# Tuning a nanobody against an aminoglycoside phosphotransferase

The target is an aminoglycoside phosphotransferase from Streptosporangiaceae.

Target sequence: MNKAVFDEVSVLWAEHMGLTFPDGLRGVEIHGEPVAYLDFCMAGPLTSYVGSRRGVLDPDQLQTVRECARDLRALLPRVHRRENRAYVARLLRIADLIIGDATDQESSL

Starting nanobody, numbered sequentially rather than by an antibody scheme: EVQLVESGGGVVQPGGSLRLSCAASGFTVSRAYLYWYRQAAGIERELIASIFDLGTTEYVDSVKGRFTISRDNSENTMYLQMNSLRAEDTGLYYCAADELGGGASLDNLEQYWGQGTLVTVSS

Backbone model:
């Protein structure tokens, strides 16, 4: 586990949990899924990642994070208001940090 | 002061290649999401390529396989390699960035745009 990555994810996730879902994203879809569903899908993997002593996800949780990240990357360029962009960008940053950390751990094995 | 400056546009024949550059100052490209957009006459500006801070890239279908977005963190510059150019690729090409700011918060997310560089594909 990269401690710096774990600490950054933990801070960003806490910030995200303190926000109200933006009204401007209500009813917006990407790849046939409501944006609010991406928020819900991230919650399980993030609760496990932060709750794990090692900051590690099982393969299914990691795949969920990879799928959410792909949707978030497609969504972000289409979102224009600053607060809506920040909401999406925060989730994407969290996902990318977890994916990058997982890739680095595989390389170390 | 943040600035994005595009260069490398020009006139090229169909099937030709161009490489666009987007030099950034006032922020670090390694801490940003970076984009290329293009705008043809009479059409809304369209996203064509993205590169995210960890290196993942995305492309729209019309350029996939022909265009490659990249960046050089040591030169603080983003690039768009355009191959197999077609007449419909003619337009103004803009770079854009979402600066991520400090690592602990994204409350200060700022978006920046360049002025554009003209690409003309014609015989």
């Amino acid at each position: 586990m990269n401690k710096a990555v774990f600490d950054e994810v933990s801070v960003l996730w806490a910030e995200h949990m303190g926000l109200t879902f933006p009204d401007g994203l209500r009813g917006v879809e990407i790849h046939g899924e409501p944006v609010a569903y991406l928020d819900f899908c991230m919650a399980g993997p993030l609760t496990s990642y932060v709750g794990s002593r090692r900051g590690v996800l099982d393969p299914d949780q990691l795949q969920t994070v990879r799928e959410c990240a792909r949707d978030l990357r497609a969504l972000l360029p289409r979102v224009h208001r600053r607060e809506n962009r920040a909401y999406v960008a925060r989730l994407l940053r969290i996902a990318d940090l977890i994916i990058g950390d997982a890739t680095d751990q595989e390389s170390s094995l | 002061e943040v600035q994005l400056v595009e260069s490398g546009g020009g006139v090229v024949q169909p099937g030709g290649s161009l490489r666009l550059s987007c030099a950034a100052s006032g922020f670090t490209v390694s801490r940003a999401y970076l984009y290329w957009y293009r705008q043809a006459a009479g059409i809304e500006r369209e996203l064509i390529a993205s590169i995210f801070d960890l290196g993942t890239t995305e492309y729209v279908d019309s350029v996939k396989g022909r265009f490659t977005i990249s960046r050089d963190n040591s030169e603080n510059t983003m690039y768009l390699q355009m191959n197999s150019l077609r007449a419909e690729d003619t337009g103004l090409y803009y770079c854009a960035a979402d600066e991520l700011g400090g690592g602990a918060s994204l409350d200060n997310l700022e978006q920046y745009w360049g002025q554009g560089t003209l690409v003309t594909v014609s015989s």

Every gain, loss or tie described here, like every structure, is a computed estimate and not a measurement.

## CDR3 beside the target's first helix

The first round changes the binder's A104, a CDR3 residue that grazes the target's V11, L12 and E15. Would the A104G variant be a stronger or a weaker candidate for binding? Stronger, the prediction says, and it becomes the current lead.

G104 brushes the same residues and the target's E8. Elsewhere, the backbones of the binder's L106 and L109 gain hydrogen bonds to the target's E15 and R82, respectively, and the binder's D98 settles against the target's R85. Glycine allows backbone angles that alanine resists, which may help the loop seat itself.

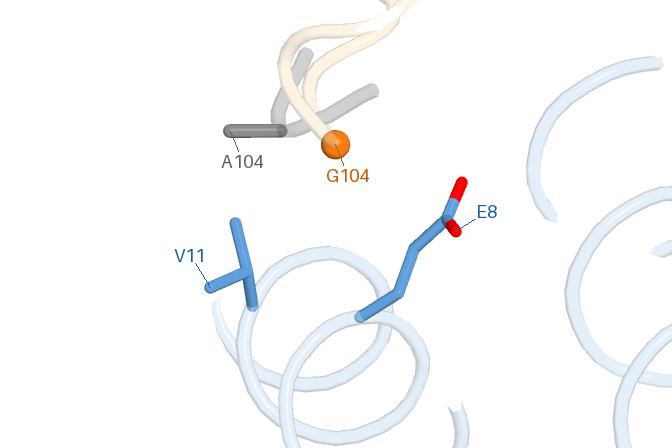
A104G is shown near the target's E8 and V11, with the old side chain in gray, the new one in orange and target residues in blue. The close-ups each come from a single predicted structure, whose polar contacts are dashed; the text goes by what most predictions agree on, which may be fewer bonds.

The binder's G104 only skims the target's E8, V11, L12 and E15. What verdict describes the predicted effect of G104I on binding? None. The current lead keeps its glycine.

I104 nestles against the target's E8, V11 and L12, but among other shifts the binder's Y33 loses its hydrogen bonds to the target's D96 and R93 backbone. A larger side chain evidently fits here, though losses elsewhere may cancel the added packing.

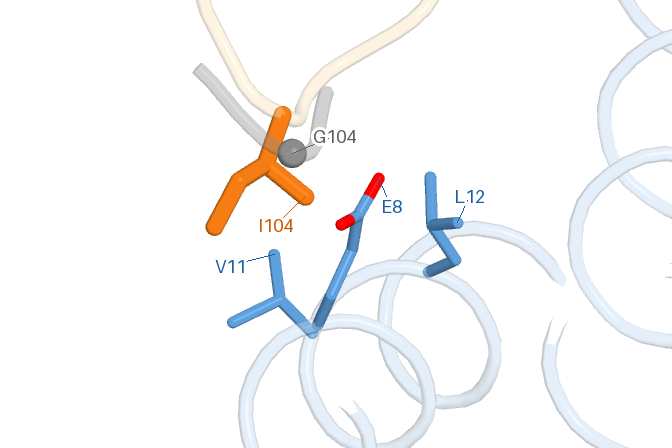
G104I is shown with the target's E8, V11 and L12.

## CDR1 and CDR2

In CDR1, the binder's Y35 rests on the target's P77. Would Y35E bind more weakly than the current lead, or more strongly? Much more weakly, by the prediction.

The variant cannot be placed reliably on the target, so its contacts are unknown. Aromatic rings pack well against proline, and glutamate probably removes that packing while bringing a charge to a nonpolar spot.

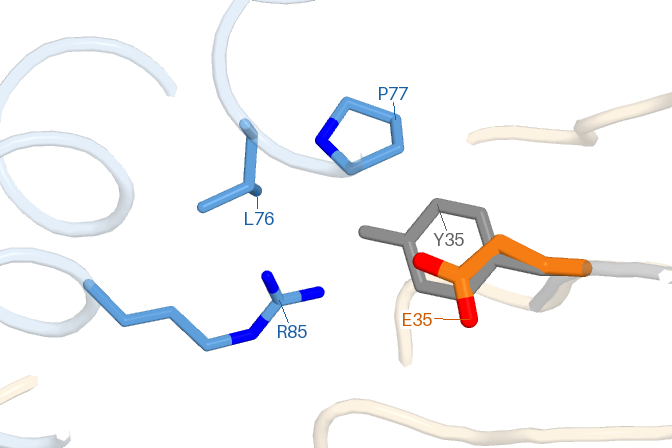
Y35E is laid onto the earlier design's pose, beside the target's L76, P77 and R85.

The binder's S50, in CDR2, makes only glancing contact with the same proline. With S50F, would the binder hold the target more firmly? No, it is expected to hold far less firmly.

No dependable bound arrangement emerges. The binder's Y35 and L47 already lie against the target's P77, so there may be no room for another large side chain.

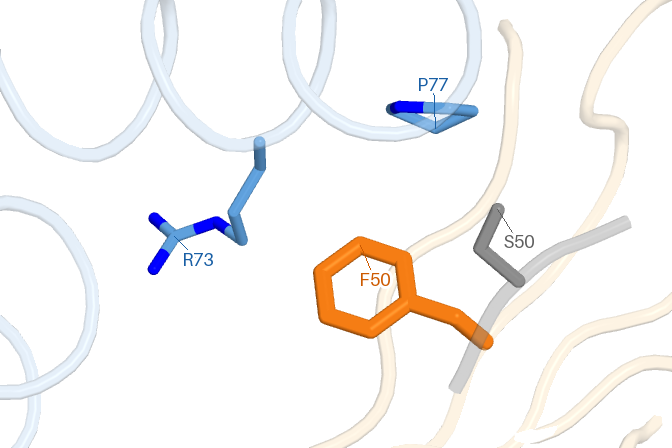
S50F is shown with the target's R73 and P77.

The binder's R31, in CDR1, has no lasting contact with the target in the current lead. Would R31N make a stronger or a weaker candidate? Weaker, as modelled.

N31 finds no steady partner either. The binder's E58 gains a salt bridge to the target's R73, while the binder's Y33 and L106 lose hydrogen bonds to the target's D96 and E15. The effect may be indirect, since contacts at position 31 do not explain it.

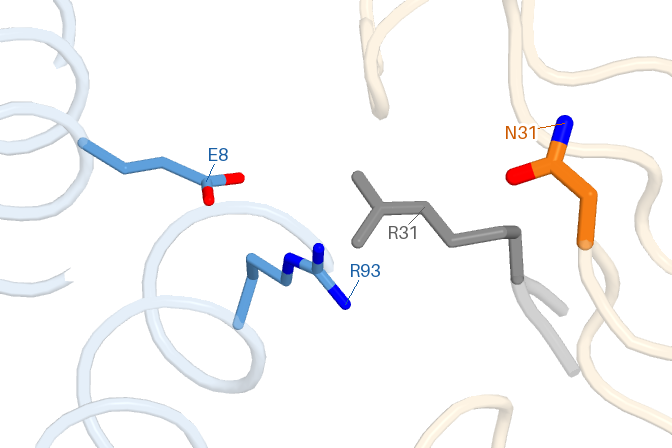
R31N is shown with the target's E8 and R93.

Back in CDR2, the binder's F52 lies against the target's R73 and L92. What does F52S bring for predicted binding? Decline, and a steep one.

The modelled complex has no trustworthy geometry. A phenyl ring can cover both a leucine and the hydrocarbon stem of an arginine, and serine is probably too small and polar to do either job.

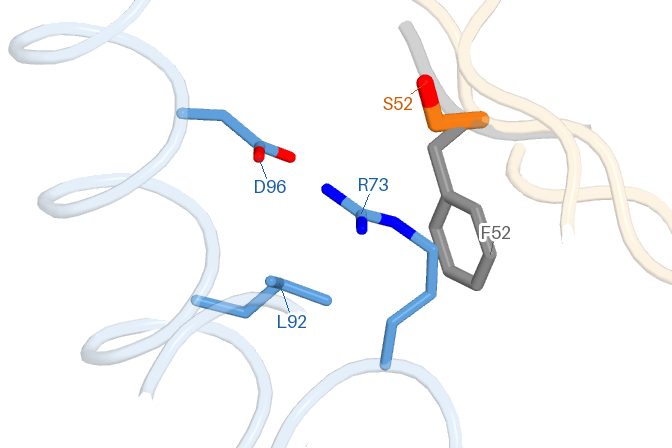
F52S is shown with the target's R73, L92 and D96.

## Polar contacts of CDR3 and CDR2

The binder's S105, in CDR3, forms a hydrogen bond with the target's E15. Would S105D bind more weakly or more strongly than the current lead? More weakly, the calculation suggests.

D105 keeps no steady hold on the target, and the neighboring L106 backbone also loses its bond to E15. Serine can donate a hydrogen bond to a carboxylate, whereas a charged aspartate cannot and is likely to be repelled.

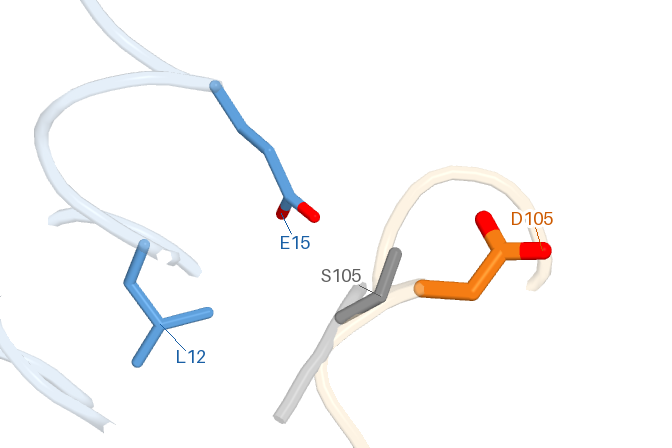
S105D is shown with the target's L12 and E15.

Farther along CDR3, the binder's Q111 leans on the target's R85. Would Q111D give a firmer grip? No, the predicted grip is much looser.

The variant has no convincing position on the target. An acid near arginine sounds attractive, but aspartate is shorter than glutamine and may lose the packing. It could also crowd negative charge near the binder's D98, which already pairs with R85.

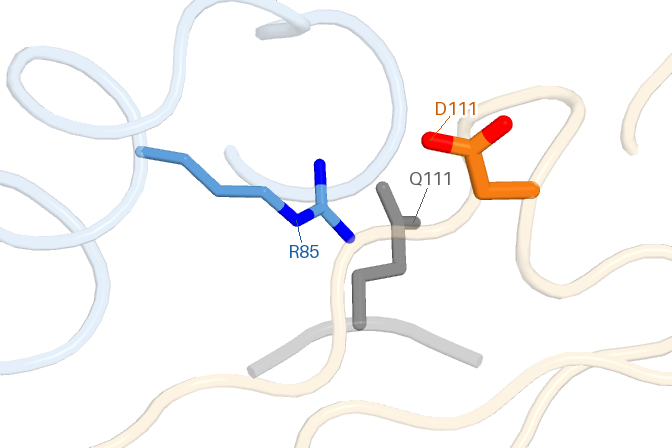
Q111D is laid onto the earlier design's pose, beside the target's R85.

In CDR2, the binder's D53 forms a salt bridge with the target's R93 and sits close to the like charge of the target's D96. Would D53T be a stronger or a weaker candidate? Stronger, by the computed estimate, so the current lead now carries A104G/D53T.

T53 gives up the salt bridge and forms a hydrogen bond with D96, while the binder's E58 gains a salt bridge to the target's R73. Turning a repulsion into a hydrogen bond appears to be worth more than the lost pairing, so a salt bridge is best judged together with its neighbors.

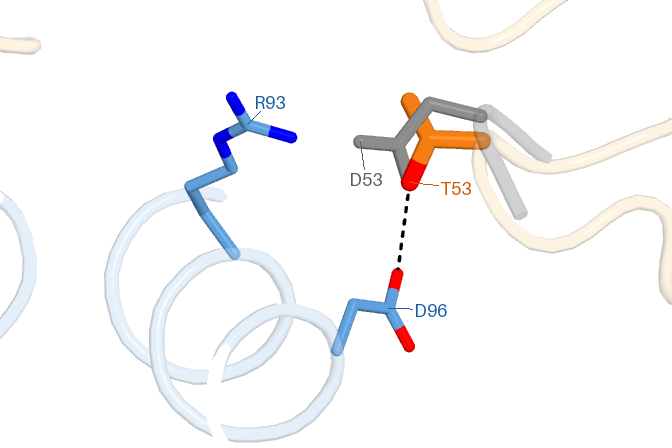
D53T is shown with the target's R93 and D96.

This round returns to the binder's S105 and its hydrogen bond with the target's E15. Which word sums up the expected effect of S105R on binding? Decline.

Despite its opposite charge, R105 hardly meets E15. The binder's L106 backbone loses its bond to that glutamate, and the binder's D107 loses its salt bridge to the target's R90. Taken with S105D, this suggests that the fit of a small hydroxyl matters more here than charge.

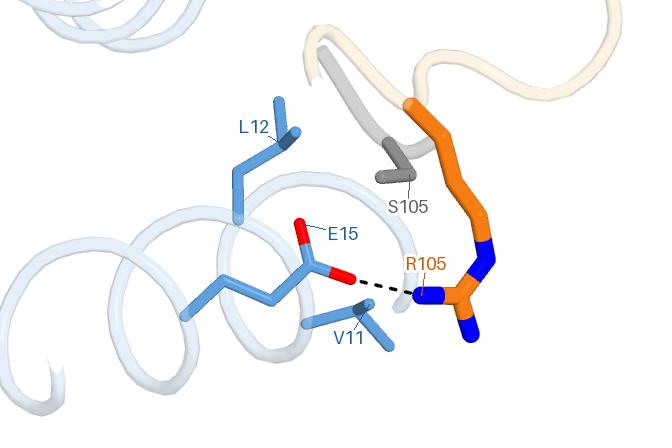
S105R is shown with the target's V11, L12 and E15.

## The acidic residues of CDR3

The binder's D98 lies against the target's R85 and forms a salt bridge with it. Would D98T bind more weakly than the current lead, or more strongly? Far more weakly, according to the prediction.

No reliable binding mode is found. The same substitution helps at position 53, but that aspartate has an acidic target residue beside it. D98 shows no such conflict, so threonine probably just removes an anchoring charge pair.

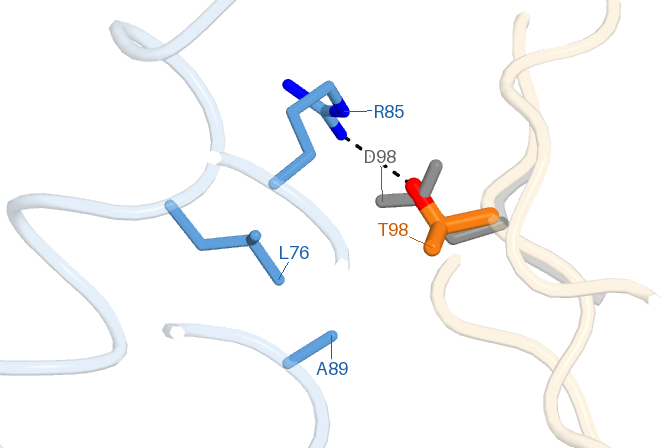
D98T is shown with the target's L76, R85 and A89.

The binder's D107 makes a salt bridge with the target's R90 while pressing against the like-charged E15. Would the binder hold on more firmly with D107S? No, about as firmly as before in the model, and the current lead stands.

S107 only brushes E15 and R90. The binder's L106 gains packing against the target's L12, and its Q111 slips off the target's R85. Removing an attraction and a repulsion together may leave the balance even.

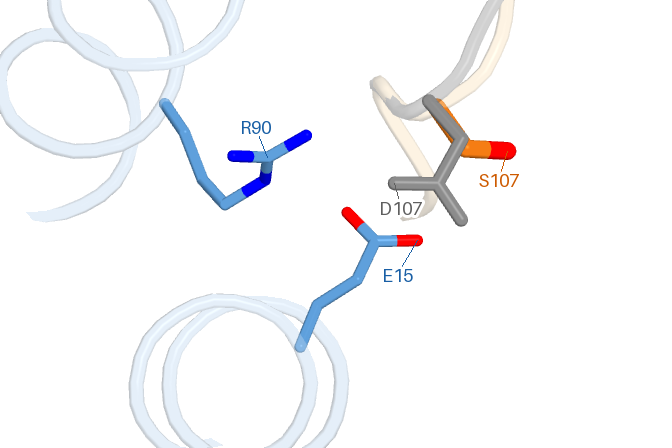
D107S is shown with the target's E15 and R90.

The binder's E99 has no consistent contact with the target. Is E99D a stronger or a weaker candidate? Stronger, as computed, and the current lead becomes A104G/D53T/E99D.

D99 has no consistent partner either, so the contacts do not explain the gain. A shorter side chain with the same charge might favor a useful shape of CDR3, but that is conjecture.

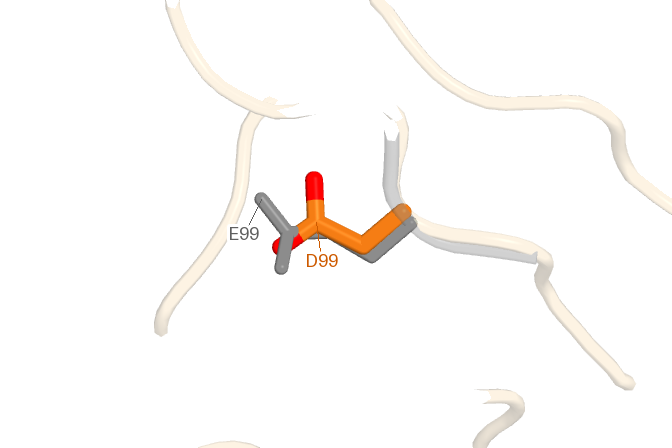
E99D is shown with no target residue close enough to be drawn.

## Around the target's E15 and R93

In the current lead, the binder's S105 still bonds to the target's E15. What verdict fits the predicted consequence of S105K? Decline, by a wide margin.

K105 lies against E15 without the hydrogen bond. Farther away, the binder loses R31's salt bridge to the target's E8, Y37's hydrogen bond to the target's P77 backbone, and L100's packing against the target's R93. Aspartate, arginine and lysine all fall short, which points to a site suited to serine's short, neutral side chain.

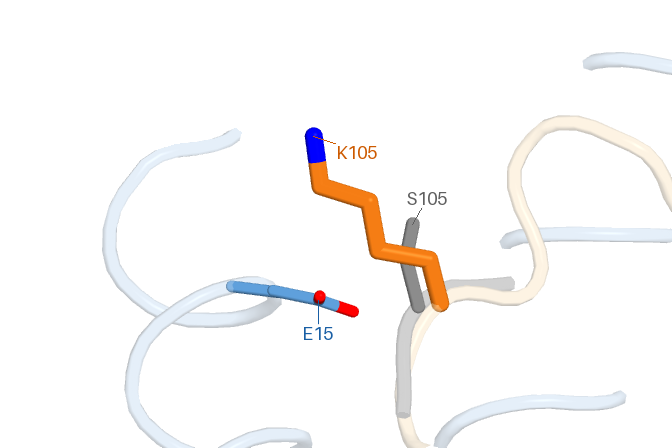
S105K is shown with the target's E15.

In CDR2, the binder's T53 shares a hydrogen bond with the target's D96. Would T53D bind more weakly or more strongly than the current lead? More weakly, the model indicates, so threonine stays.

D53 recovers the salt bridge to the target's R93 but again sits near the negative D96, and the binder's L54 loses its packing against the target's I99. The reversal supports the inference that repulsion outweighs the salt bridge here.

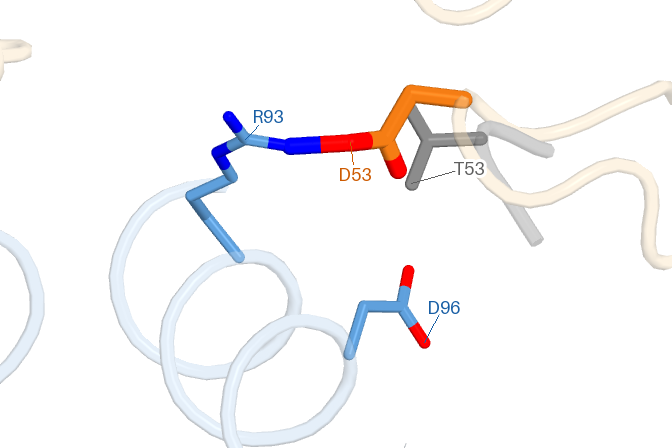
T53D is shown with the target's R93 and D96.

The binder's L100, in CDR3, rests against the target's R93. Would L100Y make the hold firmer? No, the computed hold is far weaker.

Y100 still lies against R93, and the binder's L109 gains contact with the target's A89. However, the binder's R31 loses its salt bridge to the target's E8, and its S105 loses the hydrogen bond to the target's E15. The larger ring may shift the loops enough to disturb their contacts with the first helix.

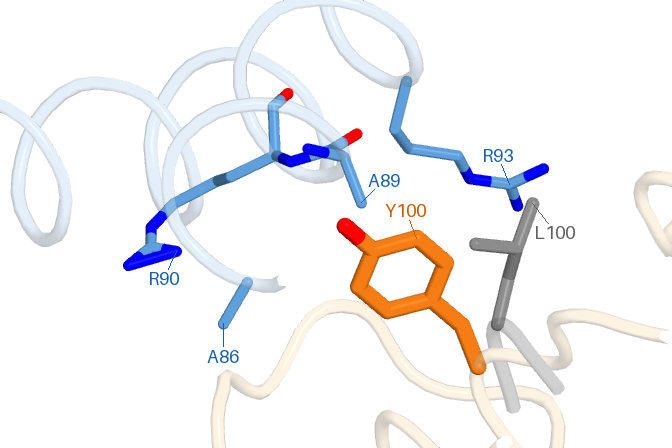
L100Y is shown with the target's A86, A89, R90 and R93.

The binder's D107 still pairs with the target's R90 and presses on its E15. With E99D now in place, would D107S be a stronger or a weaker candidate? Neither; it is predicted to be about equivalent, and aspartate is kept.

S107 makes only faint contact with the target's E15, R82 and R90. As before, relief from the like charge plausibly offsets the lost salt bridge.

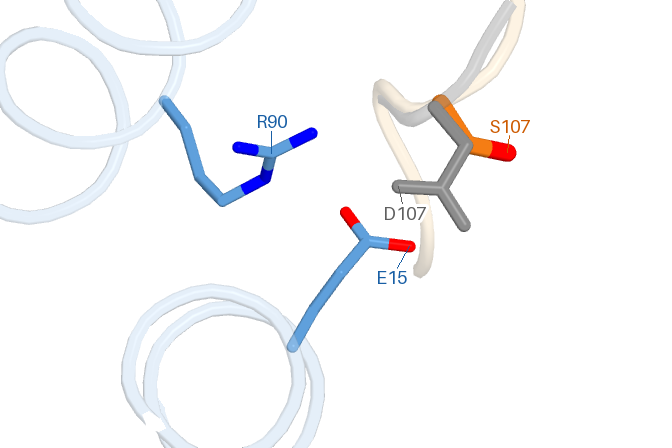
D107S is shown beside the target's E15 and R90.

## The interface as a whole

The best design of the series carries A104G/D53T/E99D. It is predicted to bind far better than the start, and its interface is modelled with confidence.

Its sequence: EVQLVESGGGVVQPGGSLRLSCAASGFTVSRAYLYWYRQAAGIERELIASIFTLGTTEYVDSVKGRFTISRDNSENTMYLQMNSLRAEDTGLYYCAADDLGGGGSLDNLEQYWGQGTLVTVSS

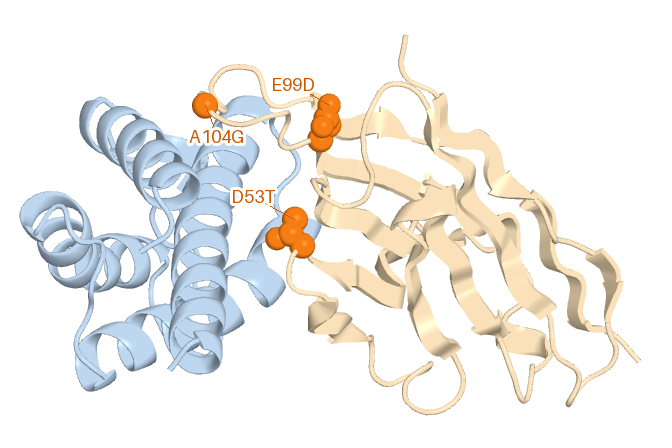
The whole final complex is shown with the target in pale blue, the binder in pale orange and the side chains that differ from the start as orange spheres.

The predictions favor a binder with aromatic rings at positions 35 and 52, where Y35 covers the target's P77 and F52 covers its R73 and L92. At the target's R85, they favor the binder's D98 for a salt bridge and Q111 for packing. The replacement tried at each of these positions carries a large predicted cost.

Facing the target's D96 and E15, the predictions prefer small hydroxyl side chains, the binder's T53 and S105. They also prefer the binder's R31 to asparagine and D99 to glutamate, though the reasons are less clear. Position 104 does better with glycine than alanine and accepts isoleucine about as well as glycine, while position 107 takes either aspartate or serine.

On the binder, the predictions argue against an acid at 35, 53 or 111, a charge of either sign at 105, and bulky rings in place of S50 or L100. A nearby opposite charge on the target is not enough to justify a change, because the side chain also has to fit the space and suit the residues around it.